# Reading a minibinder's interface with lysine-2,3-aminomutase

A tryptophan on a helix is the most distinctive residue of this site on lysine-2,3-aminomutase from Pseudomonadota. The helix has a largely hydrophobic face, and beside it runs a strand whose backbone is available for pairing.

The target sequence, possibly a single domain, is: MKITADHAWTDALTQISDLGRARGVEVSLHTHFNHPTEITSFVVQASNTLFSRGVMVRNQTVLLRGVNDNSQTLGMLVKRLGDLHIHPYYVYLCDPVLGIEDMRVDVATACRLEKEIRGLTAGYNMPAFVVDAPGGGGKRLVHSYEAYNADSGLVSFAAPAVKRGKLFLYPDPLHTLSPANRQRWFDPETAR

The starting 63-residue minibinder is: GYYVEFNINAQPKDDDDDDSVTFSFRIKVDDKDEVKIKKVAEFLDLGDFKKIVVDVYFGFEDN

Predicted structure:
């Protein structure tokens, strides 16, 4: 029995991929699965269809406090993505923007999770854990920081290819700081 | 109903930072939207790109 799913959107993606290939343009499909439960039977069928048509698919996960900030969930997600021919490209820590502070996961936790899951499958199927270093520092591996100030929550990254000699600061979520240290962020002389 | 949202980001061949082009649209899972597909084809024909990233989000909305 031939299983054929109605895939208007997969047909669209296939056409985009084929058109790009014909013009020498790389086309990459990026999914944004954050939890294994998002991968339904519909997603499985669509992923297999896209794979059979040569569409490149990668996933970007956002580390979300209370959702996927544990090795069992992340490990299962990475394995499911691999089974679907989806490269688990990045695990992102949230940008430090208003409105999502409660969902943010700290750099130290991200480093621990990376250590706990690396080796679960082949190294080329393991995601890079990254921050987007504010101020134009780009994607930086969370475990390659220069310094990590536990009192302020500031993590410094060097990006020599972007700007030699400059350090880019990524602030950890405030909920990981002591009450006293958290209050320092609201000091009127340095208010942000 | 279930939908797929596409966010298309195109990188120019010689400039990665300032000339990125993006747009987005939704397709309901059981629909074919030729207008939106045609816009993507036109997009690919408009510029001298090295890479196009298609971000895909799955969602559900009432009515």
């Amino acid at each position: 029995m031939k299983i054929t799913a109605d895939h208007a959107w997969t047909d669209a993606l296939t056409q985009i991929s084929d058109l790009g290939r014909a013009r020498g343009v790389e086309v990459s499909l990026h999914t944004h699965f954050n939890h294994p439960t998002e991968i339904t039977s519909f997603v499985v069928q669509a992923s297999n269809t896209l794979f059979s048509r040569g569409v490149m698919v990668r996933n970007q996960t956002v580390l979300l406090r209370g959702v996927n900030d544990n090795s069992q969930t992340l490990g299962m997600l990475v394995k499911r993505l691999g089974d679907l021919h989806i490269h688990p490209y990045y695990v992102y820590l949230c940008d430090p923007v208003l409105g999502i502070e409660d969902m943010r996961v700290d750099v130290a936790t991200a480093c621990r999770l990376e250590k706990e899951i690396r080796g679960l499958t082949a190294g080329y199927n393991m995601p890079a854990f990254v921050v987007d270093a504010p101020g134009g520092g780009g994607k930086r591996l969370v475990h390659s920081y220069e310094a990590y100030n536990a009192d302020s929550g500031l993590v410094s990254f060097a990006a020599p290819a972007v700007k030699r000699g400059k350090l880019f600061l990524y602030p950890d979520p405030l909920h990981t700081l002591s009450p006293a240290n958290r209050q320092r962020w609201f000091d009127p002389e340095t208010a942000r | 109903g279930y939908y797929v949202e596409f966010n298309i980001n195109a990188q120019p061949k010689d400039d990665d930072d300032d000339d990125s082009v993006t747009f987005s649209f939704r397709i309901k899972v059981d629909d074919k939207d030729e207008v939106k597909i045609k816009k993507v084809a036109e997009f690919l024909d408009l510029g001298d790109f090295k890479k196009i990233v298609v971000d895909v989000y799955f969602g559900f909305e009432d009515n």

Every structure and binding effect here is computed, not measured.

The binder's third strand pairs with target Glu26, Ser28 and His30, while its first strand and helix cover target Trp9 through Leu19. All mutations are in the binder, and each variant is built on the current lead, initially the starting design.

## p.Val4Thr/p.Ala41Ile

Binder Val4 rests on target Trp9, and helix residue Ala41 grazes target Leu19. Does p.Val4Thr/p.Ala41Ile leave binding intact?

Yes, it is predicted to be essentially untouched, so the lead stays. Thr4 still meets the tryptophan and Ile41 reaches target Gln15 and Ile16, but binder Val40 and Leu44 each lose a contact. Gains and losses may cancel.

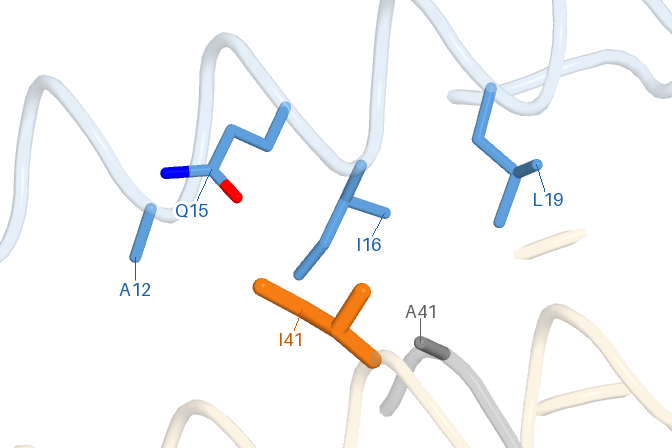
The p.Ala41Ile site with target Ala12, Gln15, Ile16 and Leu19, showing the old side chain in gray, the new in orange and target residues in blue. Throughout, dashed lines are the polar contacts of just the one model drawn; the text counts only contacts that most of the models share.

## p.Leu44Phe/p.Val56Tyr

Helix residue Leu44 covers target Ile16 and Leu19. In the third strand, Val56 touches target Leu29 and hydrogen-bonds to the His30 backbone. Would p.Leu44Phe/p.Val56Tyr be expected to raise or lower binding?

Lower it, most likely. No reliable pose emerges. Either aromatic ring could crowd the interface.

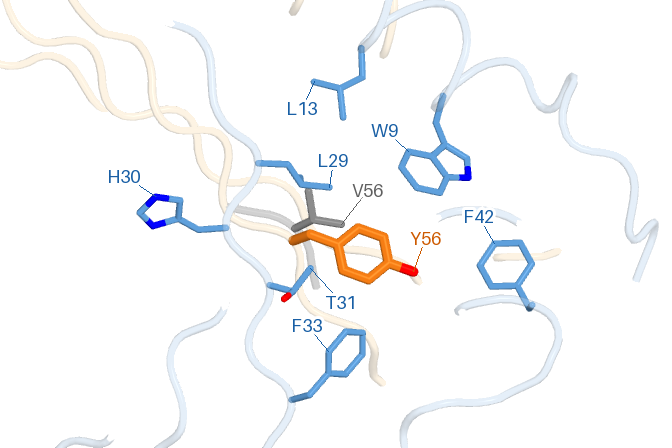
The p.Val56Tyr site with target Trp9, Leu13, Leu29, His30 and Phe42.

## p.Val4Tyr/p.Leu44Arg

Both original side chains make hydrophobic contacts, Val4 with target Trp9 and Leu44 with target Ile16 and Leu19. Can you order p.Val4Tyr/p.Leu44Arg without worrying about losing binding?

No, predicted binding drops, and the binder's placement becomes uncertain. Arginine near target Arg23 may be repelled, though the bulkier tyrosine could also be responsible.

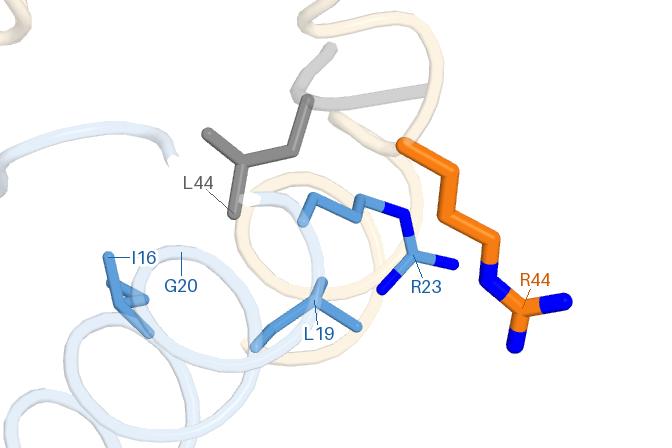
The p.Leu44Arg variant laid onto the earlier pose, with target Ile16, Leu19, Gly20 and Arg23.

## p.Val54Arg

Midway along the third strand, Val54 pairs with the backbone of target Ser28 and His30 and touches Leu29. After p.Val54Arg, does the binder hold on more or less avidly?

Far less avidly, the prediction suggests, with no dependable pose. A long, charged side chain probably cannot fit this hydrophobic spot without disturbing the pairing.

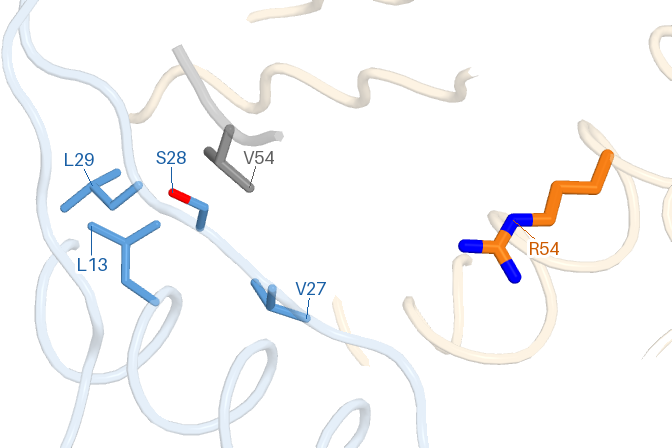
The p.Val54Arg variant laid onto the earlier pose, with target Leu13, Val27, Ser28 and Leu29.

## p.Phe49Met

Loop residue Phe49 only brushes target Val25. Before p.Phe49Met goes on the order sheet, does it hurt binding?

No, it is computed to be essentially neutral, and the lead is unchanged. Flexible methionine settles against target Val25, but this peripheral contact apparently adds little.

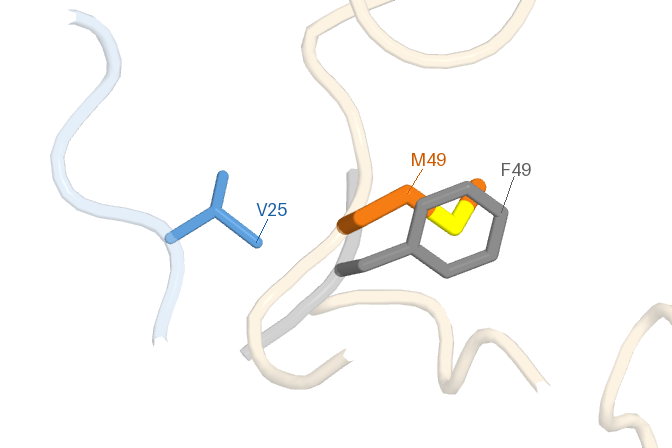
The p.Phe49Met site with target Val25.

## p.Val29Glu

Val29, in a binder loop, leans on target Phe42. Does p.Val29Glu bind better or worse than the current lead?

Better; predicted binding improves, and this variant becomes the lead. The pose shifts, bringing Glu29 against target Met1 and Thr4. Binder Phe6 gains target Ala12 and Ile16, and binder Ile37 gains Gln15, although the third strand loses some contacts, including a backbone bond from Val56. The benefit may come from this fuller coverage of the helix.

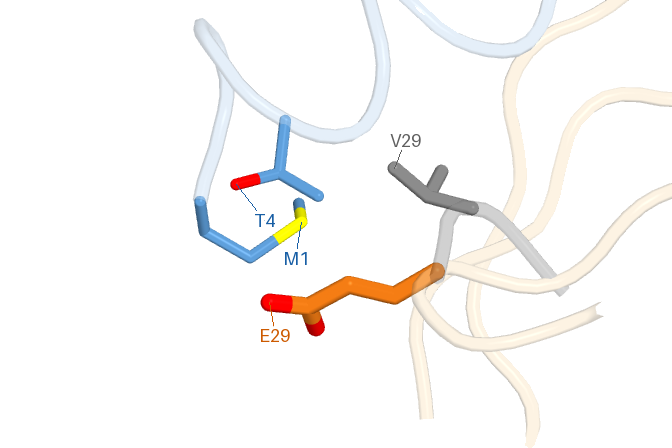
The p.Val29Glu site with target Met1 and Thr4, the old binder laid onto the new pose.

## p.Val54Thr

Binder Val54 now touches target Leu13 and still pairs with Ser28 and His30. Does p.Val54Thr leave binding intact?

No, it severely impairs modelled binding, leaving no trustworthy pose. Threonine has nearly valine's shape, so the likely cost is burying its hydroxyl among hydrocarbons.

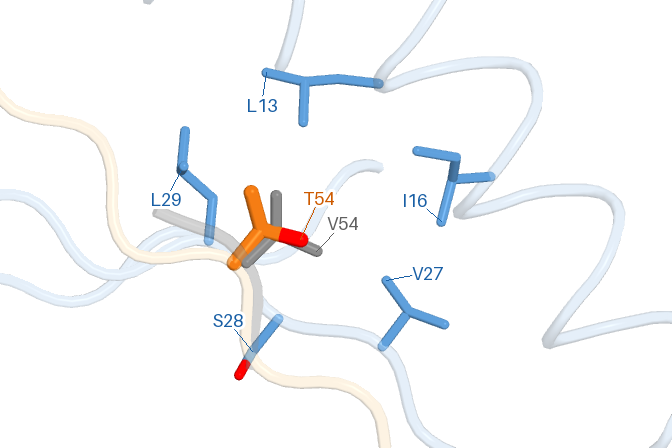
The p.Val54Thr site with target Leu13, Ile16, Val27, Ser28 and Leu29.

## p.Ile37Phe

From the binder's helix, Ile37 spans target Ala12, Gln15 and Ile16. Would p.Ile37Phe be expected to raise or lower binding?

Lower it, most likely. Phe37 keeps only Ala12, and binder Phe6 loses target Ala12 and Ile16, even as third-strand contacts return. The rigid ring seems to fit between the helices less well.

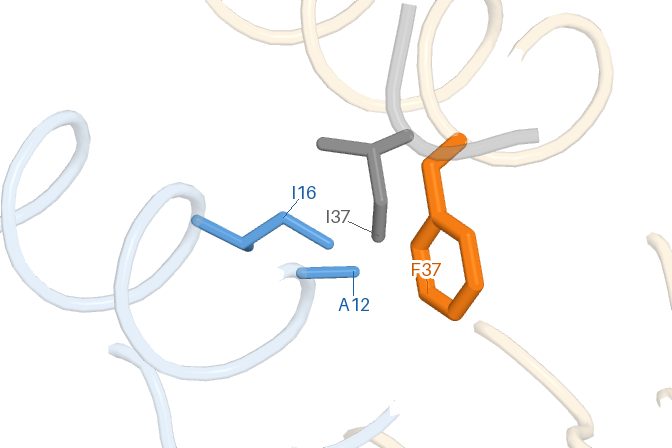
The p.Ile37Phe site with target Ala12 and Ile16, the old binder laid onto the new pose.

## p.Glu29Met

Binder Glu29 lies against target Met1 and Thr4. Can you order p.Glu29Met without risking binding?

No, binding is predicted to drop. Met29 moves to target Trp9 and Phe42, and binder Tyr57 picks up target His32. Like valine, this hydrophobic residue finds Phe42, perhaps drawing the loop into a less favorable arrangement.

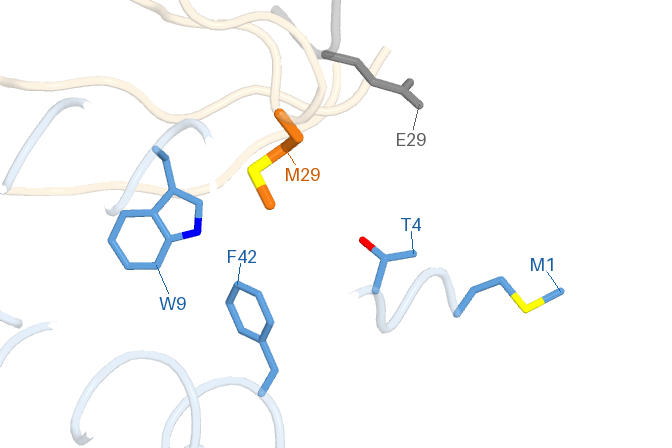
The p.Glu29Met site with target Met1, Thr4, Trp9 and Phe42.

## p.Val40Ala

Helix residue Val40 sits on target Ile16. After p.Val40Ala, does the binder hold on more or less avidly?

Less avidly, by the prediction. Ala40 still touches Ile16 and binder Phe43 joins it, but binder Phe6 and Ile37 both lose target Ala12. Valine's extra bulk may brace the surrounding packing.

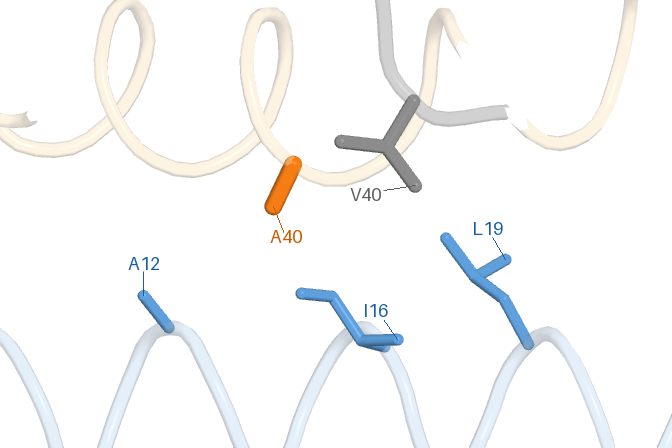
The p.Val40Ala site with target Ala12, Ile16 and Leu19.

## p.Ala41Tyr/p.Val54Trp

Binder Ala41 meets target Leu19, while Val54 touches target Leu13 from the paired strand. Does p.Ala41Tyr/p.Val54Trp hurt binding?

Yes, predicted binding suffers badly, and no convincing pose forms. Tryptophan is suspect given the other results at position 54, but the tyrosine's share cannot be separated.

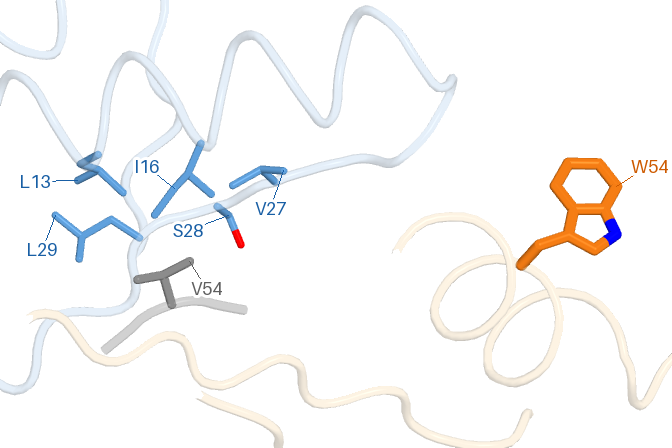
The p.Val54Trp site with target Leu13, Ile16, Val27, Ser28 and Leu29, the variant laid onto the earlier pose.

## p.Ala41Leu

Here Ala41, the small helix residue against target Leu19, changes alone. Does p.Ala41Leu bind better or worse than the current lead?

Worse; modelled binding drops. Leu41 reaches target Gln15 and Ile16, but the pose shifts and binder Phe6 loses target Ala12 and Ile16. As with isoleucine earlier, added bulk seems to displace other contacts, this time at a net cost.

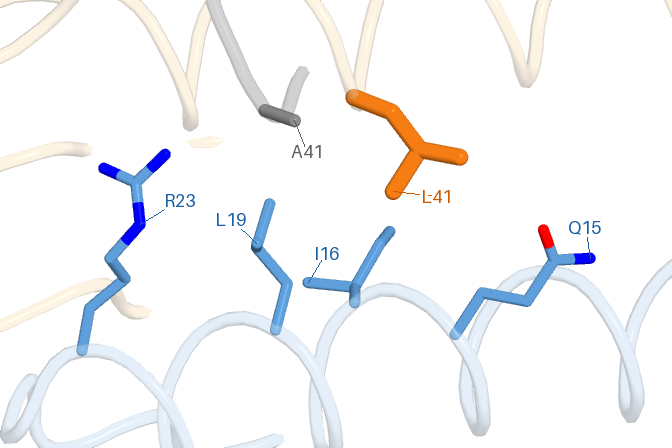
The p.Ala41Leu site with target Gln15, Ile16, Leu19 and Arg23.

## p.Ile8Trp

Ile8, in the binder's first strand, just skims target Ile16. Does p.Ile8Trp leave binding intact?

No, it is predicted to impair binding. Trp8 covers target Leu13 and Ile16, and binder Asp33 gains a hydrogen bond to the target Trp9 backbone. Yet binder Phe6 again loses target Ala12 and Ile16, suggesting that the large ring crowds out its neighbor.

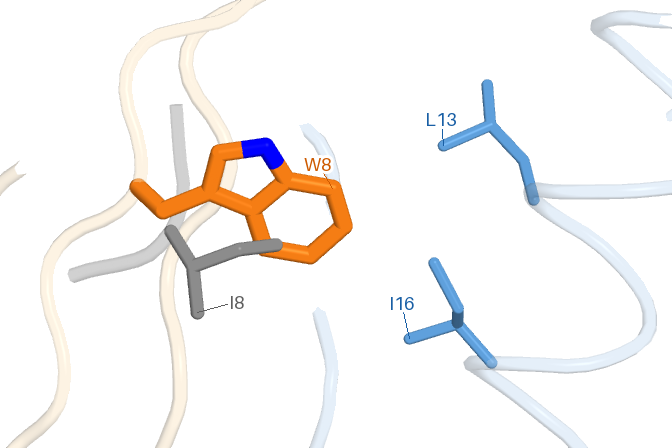
The p.Ile8Trp site with target Leu13 and Ile16.

## p.Ile37Arg

Binder Ile37 lies across target Ala12, Gln15 and Ile16. Would p.Ile37Arg be expected to raise or lower binding?

Lower it sharply, most likely. The binder cannot be placed reliably. This mostly nonpolar patch appears to suit a compact aliphatic residue better than either a charge or a ring.

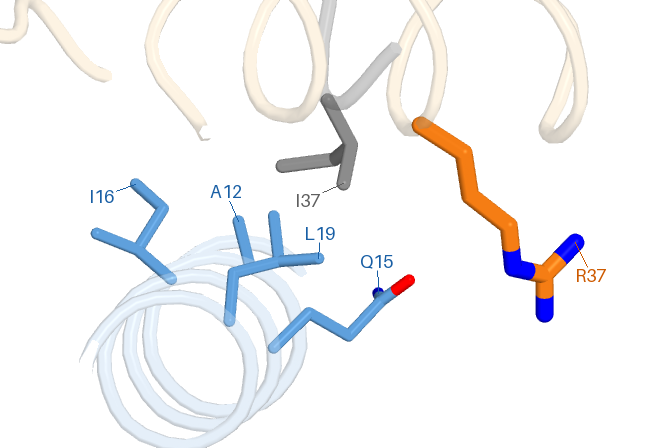
The p.Ile37Arg variant laid onto the earlier pose, with target Ala12, Gln15, Ile16 and Leu19.

## p.Tyr2Glu/p.Phe25Tyr

Tyr2 in the first strand grazes target Met1, and Phe25 in the second grazes target Ile16. Can you order p.Tyr2Glu/p.Phe25Tyr without worrying about binding?

No, computed binding falls. Glu2 only brushes target Lys2, and Tyr25 remains marginal. Elsewhere, binder Ile37 loses target Ile16 and Ala41 loses Leu19, while other contacts form. The contacts do not reveal which mutation is responsible.

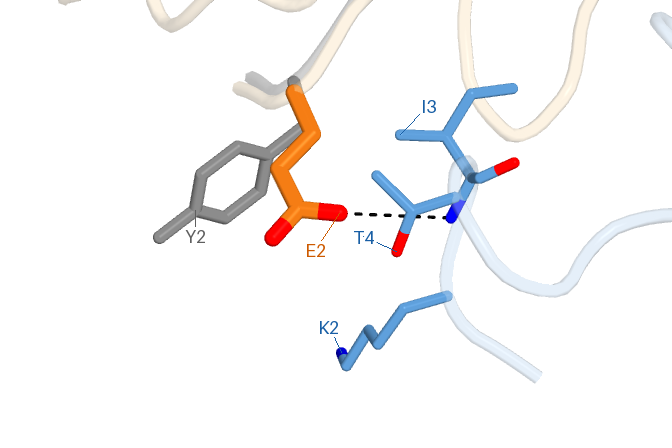
The p.Tyr2Glu site with target Lys2, Ile3 and Thr4, the old binder laid onto the new pose.

## p.Ile52Ala

In the third strand, Ile52 presses on target Val25 and Val27 and pairs with the backbone of Glu26 and Ser28. After p.Ile52Ala, does the binder hold on more or less avidly?

Far more avidly, the prediction indicates, making this the current lead. Ala52 gives up both side-chain contacts but keeps the backbone bonds. Binder Ile8 and Phe25 close onto target Ile16, though Ile37 loses it. Isoleucine may have been propping the surfaces apart.

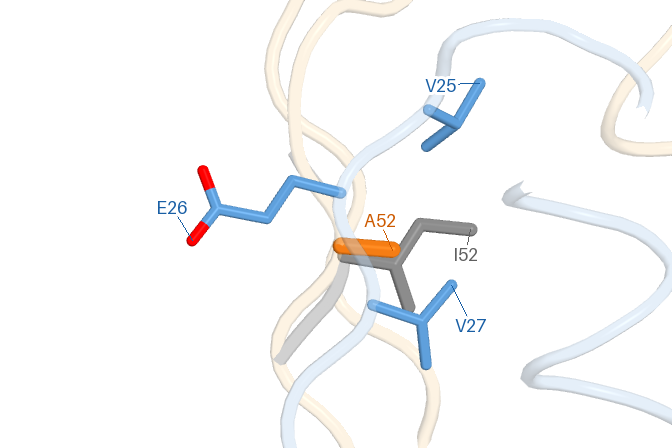
The p.Ile52Ala site with target Val25, Glu26 and Val27.

## p.Asp33Ile/p.Val56Ile

Helix residue Asp33 has no stable target contact, and third-strand Val56 touches target Leu29. Does p.Asp33Ile/p.Val56Ile hurt binding?

No, it is predicted to help, and both mutations are kept. Ile33 meets target Ala12, Ile56 bridges target Trp9 and Leu29, and binder Ile37 regains target Ile16. Both mutations plausibly extend the hydrophobic seal, but neither can be credited alone.

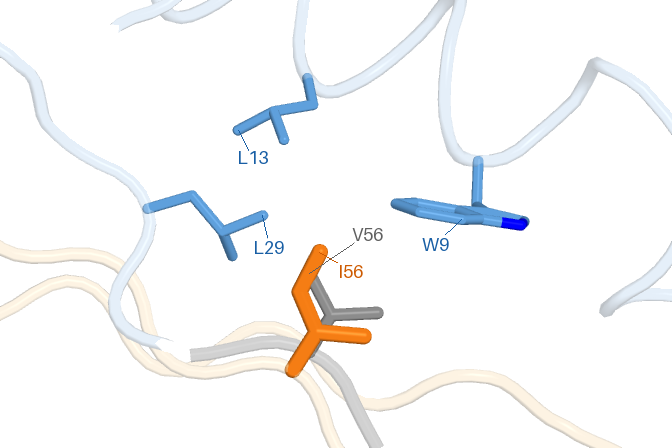
The p.Val56Ile site with target Trp9, Leu13 and Leu29.

## What this target wants from a binder

The best design carries p.Val29Glu/p.Asp33Ile/p.Ile52Ala/p.Val56Ile. Its interface is modelled with confidence, and its predicted binding is far better than the starting design's.

Its sequence is: GYYVEFNINAQPKDDDDDDSVTFSFRIKEDDKIEVKIKKVAEFLDLGDFKKAVVDIYFGFEDN

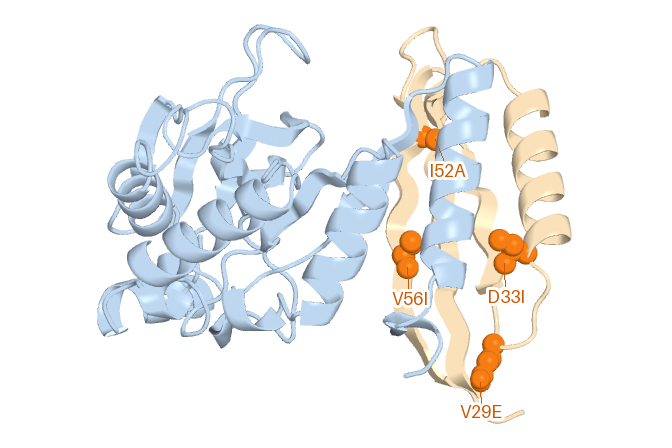
The final complex, with the target in pale blue, the binder in pale orange and side chains that differ from the start as orange spheres.

The predictions favor a paired strand beside a closely fitted hydrophobic face. Binder Lys50, Ala52 and Val54 hydrogen-bond to the backbone of target Glu26, Ser28 and His30. Position 52 does better small, and position 54 prefers compact, nonpolar valine.

Target Trp9 is surrounded by binder Val4, Phe6, Ile56 and Phe58. The rest of that helix face takes binder Phe6, Ile8 and Phe25, along with aliphatic residues at 33, 37, 40 and 44 and a small alanine at 41. At the edges, binder Asp45 forms a salt bridge with target Arg23, and Asp55 hydrogen-bonds to target His32. Binder position 29 favors glutamate over valine or methionine, despite making no steady contact in the final model.

The predictions argue against polar or charged side chains at 54, arginine or phenylalanine at 37, trimming Val40, and added bulk at 8 or 41 that pulls binder Phe6 away from target Ala12 and Ile16.